# Shaping an antibody Fv against a Rhodobacterales thioesterase domain

The target, a thioesterase domain-containing protein from Rhodobacterales, presents a chemically mixed site. Small hydrophobic side chains on its strands lie beside loops bearing arginine, histidine, proline and exposed backbone. A binder has to cover the nonpolar surface while supplying partners for the polar groups it takes out of water.

Target sequence: MTTRAAYPAFVALQTRWSDNDEYGHMNNAAYYQLFDTAVSNWQQDNGLIIRGPNATRFVVVENGCKYHRETGYPHPLQIGLRIPHIGRSSVRFDLGLFQDDQDTPCATGFFAMVHVGDTGQSAPLPDPVRAIFQRLATPA

Starting Fv: VH: EVQLQESGPGLAKPSQTLSLTCSVTGSSITSGIWNWIRKFPGNKLEYMGYIEYSGSAYYNPSLKSQISITRDTSKNHYYLQLNSVTTEDTATYYCARDGVRLILLDVWGTGTTVTVSS VL: DIVLTQSPASLPVSLGQRATISCRASKSDSGGYEIIVHWYQQKPGQPPKPLIYLTSSLASGVPARFSGSGSGTDFTLNIHPVEEEDAATYYCQHDGYTVWTFGGGTKLEIK

In silico complex, binder last:
């Protein structure tokens, strides 16, 4: 089981009433939204331009989520991030969703993404962007 | 439909410069990543390098003293130049493009065989 | 450089049986990153074609009888059931921070 120690970085996020389904548990779509927000927030906080004409653009080529424990509104959450793989044009984020001070995640997920140029074609990761992602190198 | 076709001399002598052309149809080489790969006798593959949409090139470090990859955007061609060839450069040479949403080489040319012998 | 060792070099198999091809990396990628591999199929007289990307994802148009798996330094391509049209040479390719390298190839033959 992955623990908090597996993640070199964390992003704190709030839940909302609308994140829960009719049974009081977090909607499956909300997990992907929280993970996507955490990746985006981390990127911006670390100097990536992710919007506008000078943005480093990515498309998701694969993602997934495993659910281990229920969570939802009104709990504050922390999303752990690590990057287990960087390719020529690609990056994989592994993510863990943690409630409160729990050491084991409520959910784990991943996003495999490809950098694309202005025409939507794959493009090599620029060296400055690669250097930013290397800050999240997975512990051996 | 994107198509790539290699052309080259077929035969070269040691110490010569090998020059190959990849002719591209169905897509502009000013978009994407355009690669060279070679297959030696015995079926071993070696990644040689690329030229990307902006015109910047990358070379396999093992080849960097010999190799040059350039392009002519008006002809929609890109080129491989390999200096000071030896018999060890005998191979089938392929050009190939990176996939748009795939992170591998999705379209390859048919290959052109070059024999280096005296 | 990361050396990919494929085994076996030649794999005779009967129609309908399972073919298993191994690809082993000599080390992890630079900086401690995980290895991922892509797989290509090359039939005689044809260029290589993509088969599997990101270790386990099927390329477009590839039938479900193909599957990829692996982690660490050990990767596997599986074909079940083997069909006549699967006779080809299969290559794994490492994708990562360091220069791309290919396995030595595995020739699948229908006996």
């Amino acid at each position: 089981m992955t623990t908090r120690a597996a993640y070199p970085a964390f992003v704190a996020l709030q839940t909302r009433w609308s994140d829960n389904d009719e049974y009081g548990h977090m909607n499956n779509a909300a997990y992907y939204q929280l993970f996507d927000t955490a990746v985006s927030n981390w990127q911006q906080d670390n100097g990536l331009i992710i919007r506008g004409p000078n943005a480093t653009r990515f498309v998701v080529v694969e993602n997934g989520c495993k659910y281990h424990r229920e969570t939802g509104y009104p709990h504050p959450l922390q999303i752990g991030l690590r990057i287990p793989h960087i390719g020529r044009s690609s990056v994989r984020f592994d993510l863990g969703l943690f409630q409160d001070d729990q050491d084991t995640p409520c959910a784990t997920g991943f996003f495999a993404m490809v950098h694309v140029g202005d025409t939507g074609q794959s493009a090599p990761l620029p060296d400055p962007v690669r250097a930013i992602f290397q800050r999240l190198a997975t512990p051996a | 439909e994107v198509q790539l076709q290699e052309s080259g001399p077929g035969l070269a002598k040691p110490s010569q410069t090998l020059s190959l052309t990849c002719s591209v149809t169905g897509s502009s080489i000013t978009s994407g990543i355009w690669n060279w790969i070679r297959k030696f006798p015995g079926n071993k593959l070696e990644y040689m390098g690329y030229i990307e949409y902006s015109g910047s090139a990358y070379y396999n470090p093992s080849l960097k003293s010999q190799i040059s990859i350039t392009r002519d955007t008006s002809k929609n061609h890109y080129y491989l130049q390999l200096n000071s060839v030896t018999t060890e450069d005998t191979a089938t040479y392929y050009c190939a493009r990176d996939g748009v949403r795939l992170i591998l080489l999705d379209v390859w040319g048919t290959g052109t065989t070059v024999t280096v012998s005296s | 450089d990361i050396v990919l060792t494929q085994s076996p070099a030649s794999l005779p198999v009967s129609l309908g049986q399972r073919a298993t091809i191994s690809c082993r990396a000599s080390k992890s990628d630079s900086g401690g990153y995980e290895i991922i591999v892509h797989w290509y199929q090359q039939k005689p007289g044809q260029p290589p074609k993509p088969l599997i990307y990101l270790t386990s994802s099927l390329a477009s148009g590839v039938p479900a009888r193909f599957s990829g798996s692996g982690s660490g330094t050990d990767f596997t391509l599986n074909i079940h059931p083997v069909e006549e049209e699967d006779a080809a040479t299969y290559y794994c390719q490492h994708d990562g921070y360091t220069v791309w390298t290919f396995g030595g190839g595995t020739k699948l033959e229908i006996k």

Numbering runs sequentially along each chain rather than following an antibody scheme. Binder residues carry the label VH or VL, and unlabelled residues belong to the target. All structures and outcomes here come from a prediction model, so real binding may differ.

## Trial 1: VH Y50S and VL S57R

VH Y50S with VL S57R is predicted to impair binding severely. In the starting design, VH Y50 in CDR-H2 lies against R88 and P124, and VL S57 in CDR-L2 hydrogen-bonds to E62. Serine cannot replace the ring's surface, and arginine, though opposite in charge to E62, needs much more room. The variant cannot be placed reliably, so either change could be responsible. The starting design stays.

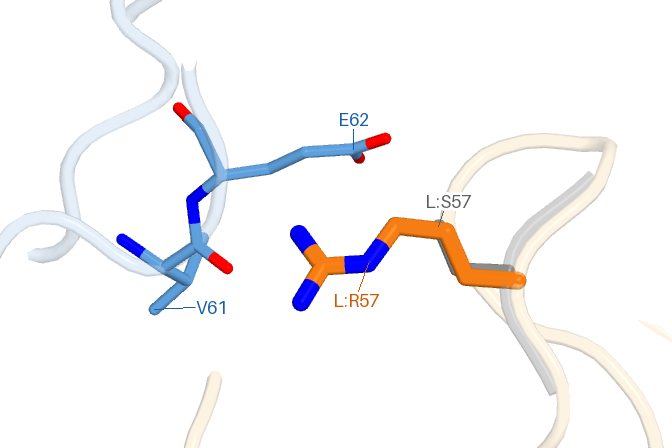
VL S57R, laid onto the earlier pose near V61 and E62, with the old side chain gray, the new one orange and target residues blue. Each close-up shows one of several predicted models, with close polar atoms joined by dashes; the description keeps to bonds found in a majority of the models.

## Trial 2: VH S31R, I33V, Y50L and I103L

With VH S31R, I33V, Y50L and I103L, predicted affinity is far lower. The original VH S31 hydrogen-bonds to T119, VH I33 covers S122, A123 and P124, and VH I103 rests on S90 and V114. No dependable pose emerges to show what replaces these contacts. Even hydrophobic swaps alter shape, and leucine at VH 50 lacks tyrosine's flat face. None of the changes is kept.

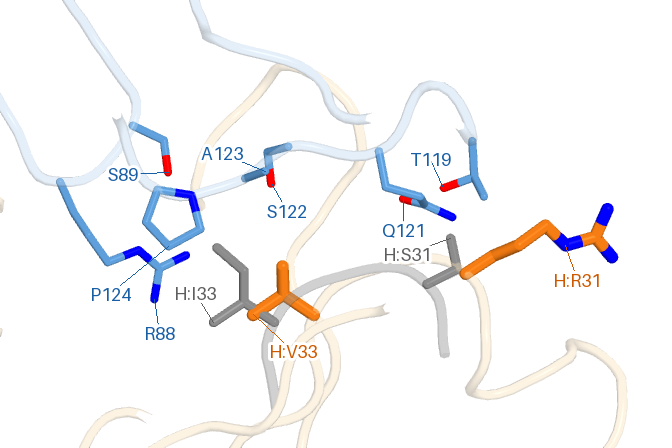
VH I33V and S31R with R88, S89, T119 and Q121 to P124.

## Trial 3: VL Y33V and L54F

The predicted effect of VL Y33V and L54F is positive. In CDR-L1, valine keeps the tyrosine's contacts with H85, I86 and A137 and adds P84. In CDR-L2, leucine only grazed V61, E62 and A112, whereas phenylalanine settles against V61, S90 and A112. VL D95 also gains a hydrogen bond to the R88 backbone. A compact residue may fit the loop better while a broad ring covers the strands, though their contributions cannot be separated. Both carry forward.

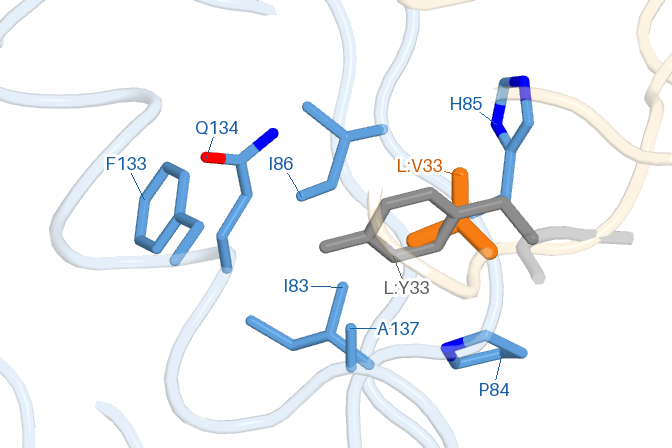
VL Y33V beside I83 to I86, F133, Q134 and A137.

## Trial 4: VH I103V and VL V33T

VH I103V and VL V33T together are predicted to improve binding. Threonine has nearly valine's shape and keeps its contacts with P84, H85, I86 and A137, suggesting that this spot tolerates a hydroxyl. The shorter VH V103 in CDR-H3 only brushes S90 and V114, where isoleucine sat firmly on V114. A new salt bridge between VL E34 and R82 may help, but the altered side chains' own contacts do not explain the gain. This becomes the best design so far.

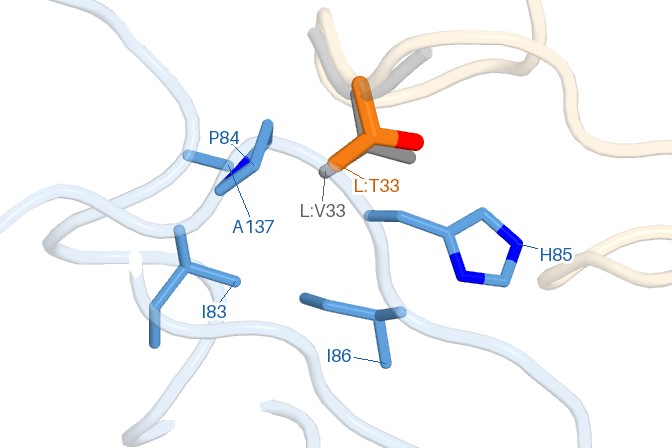
VL V33T beside I83 to I86 and A137.

## Trial 5: VH Y50S and VL D95N

Predicted affinity drops sharply with VH Y50S and VL D95N, and both are discarded. VL D95 in CDR-L3 had hydrogen-bonded through its backbone to H85 and through its side chain to the R88 backbone. Asparagine keeps the size but loses the charge. Serine again strips away the ring covering R88 and P124, and again the pose is uncertain, which casts suspicion on the shared change.

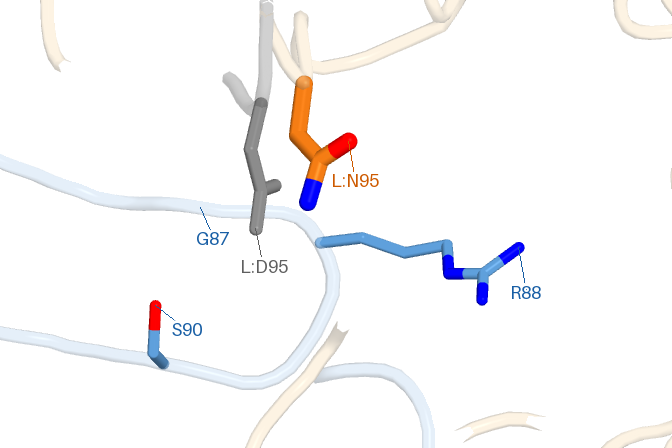
VL D95N, laid onto the earlier pose near G87, R88 and S90.

## Trial 6: VH I29V, E52Q, L102H and VL T98D

For VH I29V, E52Q, L102H and VL T98D, predicted affinity is higher, and all four are retained. VH Q52 lies on P124 as glutamate did, now without a charge beside the nonpolar ring. VH 29 and VL 98 make no steady target contact before or after, and VH H102 loses leucine's backbone hydrogen bond to S122.

Elsewhere, VH V100 gains packing on V114 and S122, and VH V103 on V114. Contacts of VH I33 with R88 and VH R101 with V59 disappear, as does the VL E34 salt bridge. The benefit may come indirectly from CDR-H3 reseating.

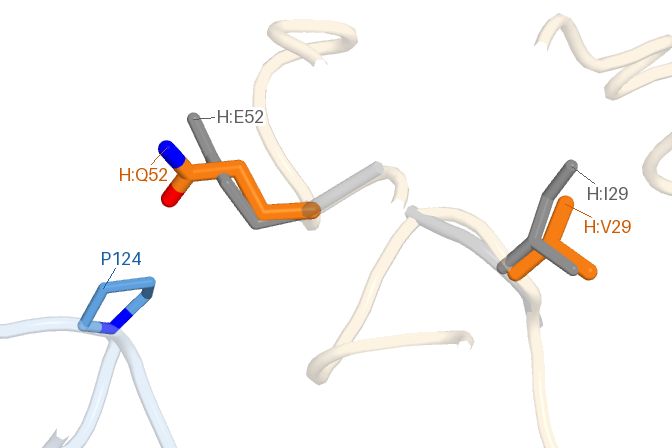
VH E52Q and I29V, with P124.

## Trial 7: VH I33D and VL W100F

VH I33D plus VL W100F has a strongly negative predicted effect, and neither is kept. Aspartate puts a charge where isoleucine in CDR-H1 covered S122, A123 and P124, and burying it would probably be costly. Phenylalanine offers R88 a smaller aromatic face than the CDR-L3 tryptophan did. Without a trustworthy pose, both explanations remain inferences.

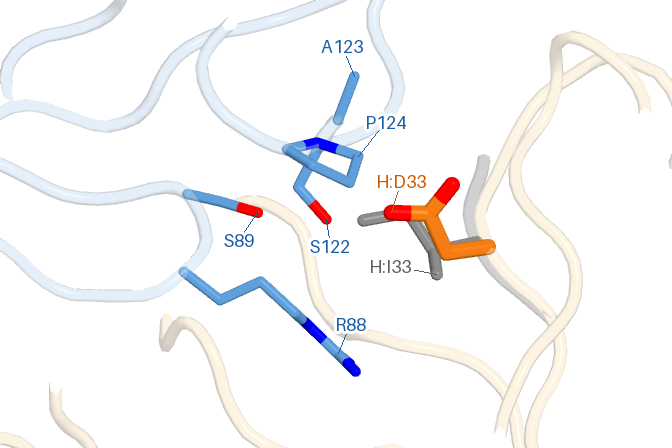
VH I33D with R88, S89 and S122 to P124.

## Trial 8: VH D98F and VL I36T

Combining VH D98F and VL I36T is predicted to impair binding greatly. VH D98 in CDR-H3 forms a salt bridge with R88, which phenylalanine cannot make, while threonine offers H85 less nonpolar surface than VL I36. The variant finds no convincing placement, plausibly because R88 loses its countercharge. The best design so far stands.

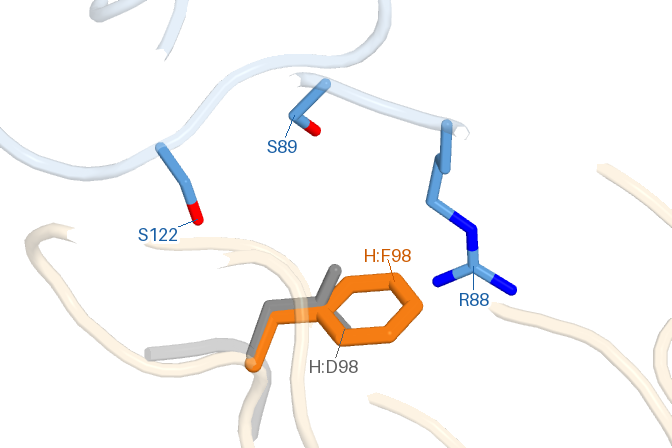
VH D98F, laid onto the earlier pose near R88, S89 and S122.

## Trial 9: VH Y53F and VL T33I, E34T, Y53L

Predicted affinity is much lower with VH Y53F and VL T33I, E34T and Y53L, so the set is dropped. VH F53 still rests on A123, while framework VL L53 loses a faint touch on E62. VL I33 keeps H85, I86 and A137 but loses P84. VL T34 preserves the backbone pairing with P84 and adds a side-chain hydrogen bond to that backbone, yet of glutamate's packing on P84, P139 and A140, only A140 remains.

VH R101 regains V59, but VH V100 leaves V114 and S122, and VL G31 loses its backbone hydrogen bond to Q134. These scattered losses seem to outweigh the gains.

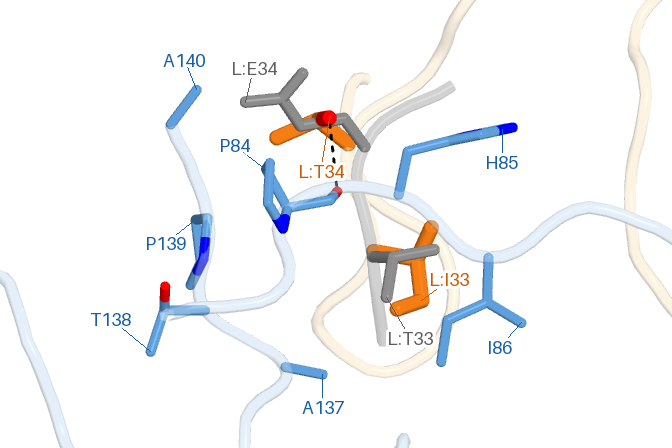
VL T33I and E34T with P84 to I86 and A137 to A140.

## Trial 10: VH G32A and R101E

The predicted effect of VH G32A and R101E is negative, and neither goes forward. Alanine presses on Q121, where glycine merely skimmed Q121 and S122. VH 101 stays peripheral, with glutamate grazing V114 as well as V61. VH S31 now bonds to T119 through its backbone instead of its side chain, and VH V100 loses V114. The added methyl or the reversed charge may nudge the loops out of position.

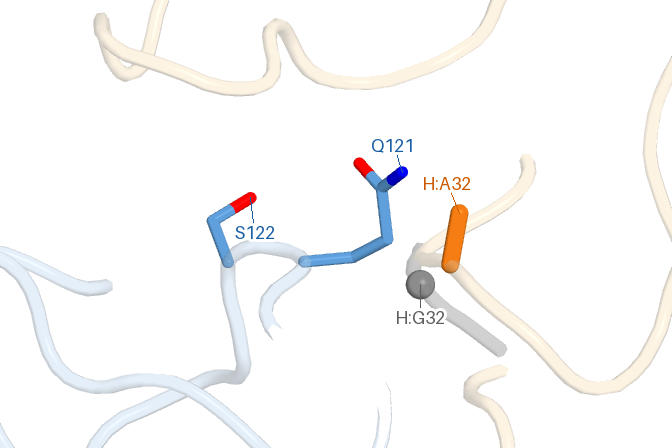
VH G32A beside Q121 and S122.

## Trial 11: VH Y50D and VL T33I

VH Y50D with VL T33I is predicted to impair binding heavily, leaving no reliable pose and no change to keep. Aspartate might seem a natural partner for R88, but it cannot reproduce tyrosine's packing on R88 and P124. Isoleucine also adds bulk where threonine fitted against P84, H85, I86 and A137.

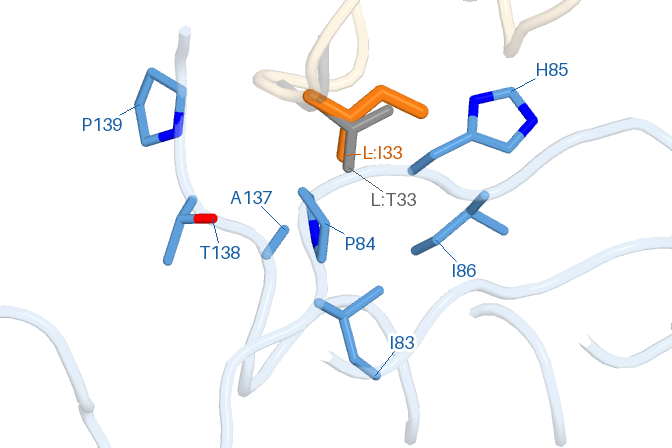
VL T33I with I83 to I86 and A137 to P139.

## Trial 12: VH N35V and VL F54K

With VH N35V and VL F54K, the predicted effect is strongly negative, and both are set aside. Valine cannot make the hydrogen bond that VH N35 offers R88. Lysine replaces the ring on S90 and A112 with a flexible, charged chain that probably suits this patch poorly. The new contacts cannot be established with confidence.

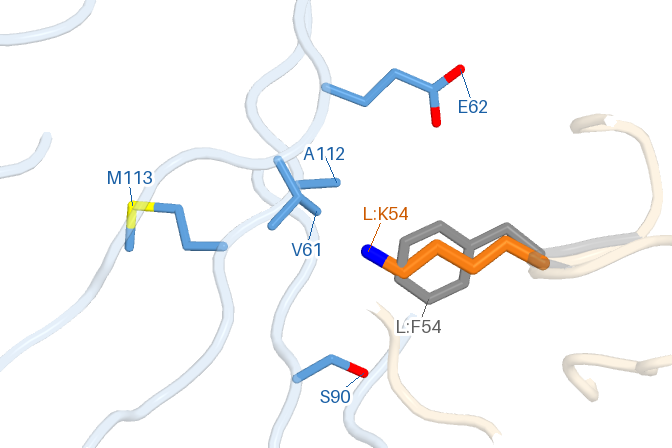
VL F54K, laid onto the earlier pose near V61, E62, S90, A112 and M113.

## Trial 13: VH N35F and VL T33A, E34D, S57H

Predicted affinity falls steeply for VH N35F and VL T33A, E34D and S57H, and none is adopted. Phenylalanine, like valine, removes the VH 35 hydrogen bond to R88. Alanine and aspartate shorten the side chains spanning P84 to I86, A137, P139 and A140, and histidine enlarges the partner of E62. The pose is too uncertain to apportion the loss.

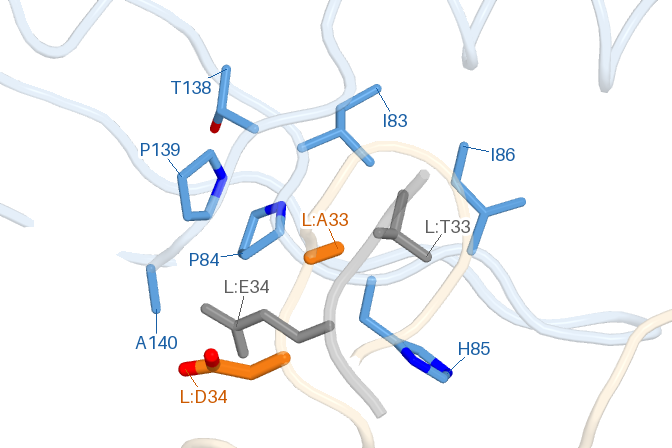
VL T33A and E34D with I83 to I86 and T138 to A140.

## Trial 14: VH D98Q and VL G32I, I36P, F54W

VH D98Q and VL G32I, I36P and F54W are predicted to impair binding substantially, and are not retained. Glutamine trades the R88 salt bridge for hydrogen bonds to R88 and S89. VL I32 grazes P84, H85 and A137 where glycine skirted A137 to P139. VL P36 keeps H85, and VL W54 adds H85 to S90 and A112.

VL D95 gains a hydrogen bond to S90 and VL Y97 packs on I86 and G87, but VH V100 loses V114, VL G31 loses Q134 and VL T33 loses P84. The new contacts apparently cannot offset these losses, the missing charge and a possibly stiffer CDR-L1.

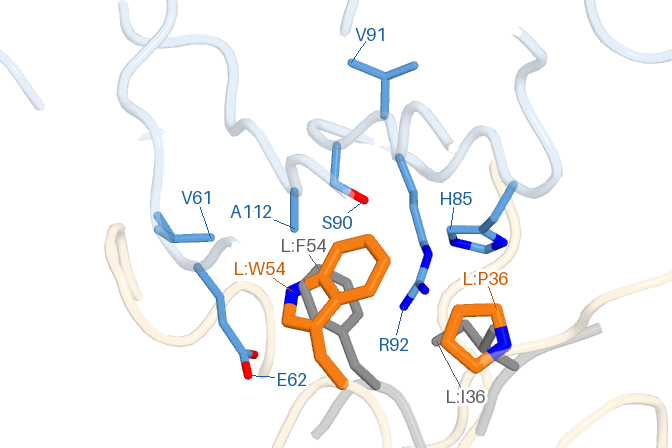
VL F54W and I36P with V61, E62, H85, S90 to R92 and A112.

## The best design and what this target wants

The overall best is the design from trial 6, carrying VH I29V, E52Q, L102H and I103V with VL Y33T, L54F and T98D. Its predicted binding is far better than the start's, with moderate confidence in the modelled interface.

Final Fv: VH: EVQLQESGPGLAKPSQTLSLTCSVTGSSVTSGIWNWIRKFPGNKLEYMGYIQYSGSAYYNPSLKSQISITRDTSKNHYYLQLNSVTTEDTATYYCARDGVRHVLLDVWGTGTTVTVSS VL: DIVLTQSPASLPVSLGQRATISCRASKSDSGGTEIIVHWYQQKPGQPPKPLIYFTSSLASGVPARFSGSGSGTDFTLNIHPVEEEDAATYYCQHDGYDVWTFGGGTKLEIK

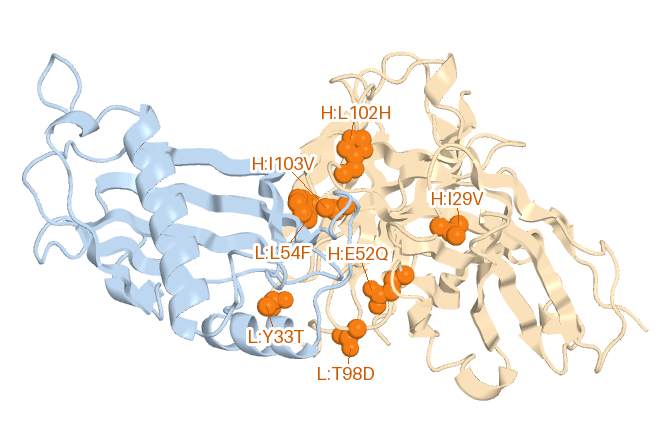
The final complex, with the target pale blue, the binder pale orange and side chains that differ from the start as orange spheres.

Since changes always came in groups, single-position preferences are inferences. The predictions favor surrounding R88 with a negative charge at VH D98, hydrogen-bonding side chains at VH N35 and Y47, and aromatic faces at VH Y50 and VL W100, while VL D95 engages its backbone.

Around that center, they favor hydrophobic cover from VH I33 on S122 to P124, VH V100 and V103 on V114, VL I36 on H85, and VL F54 on S90 and A112. Along P84 to I86, they favor a compact branched residue, threonine or valine, at VL 33, beside a glutamate at VL 34 that reaches P139 and A140. Serines at VH 31 and VL 57 supply hydrogen bonds to T119 and E62.

The predictions argue against removing the VH 50 ring, taking polar partners from R88, or placing charges at VH 33 or VL 54. They also discourage added bulk that comes at the expense of existing packing, especially that of VH V100 on V114.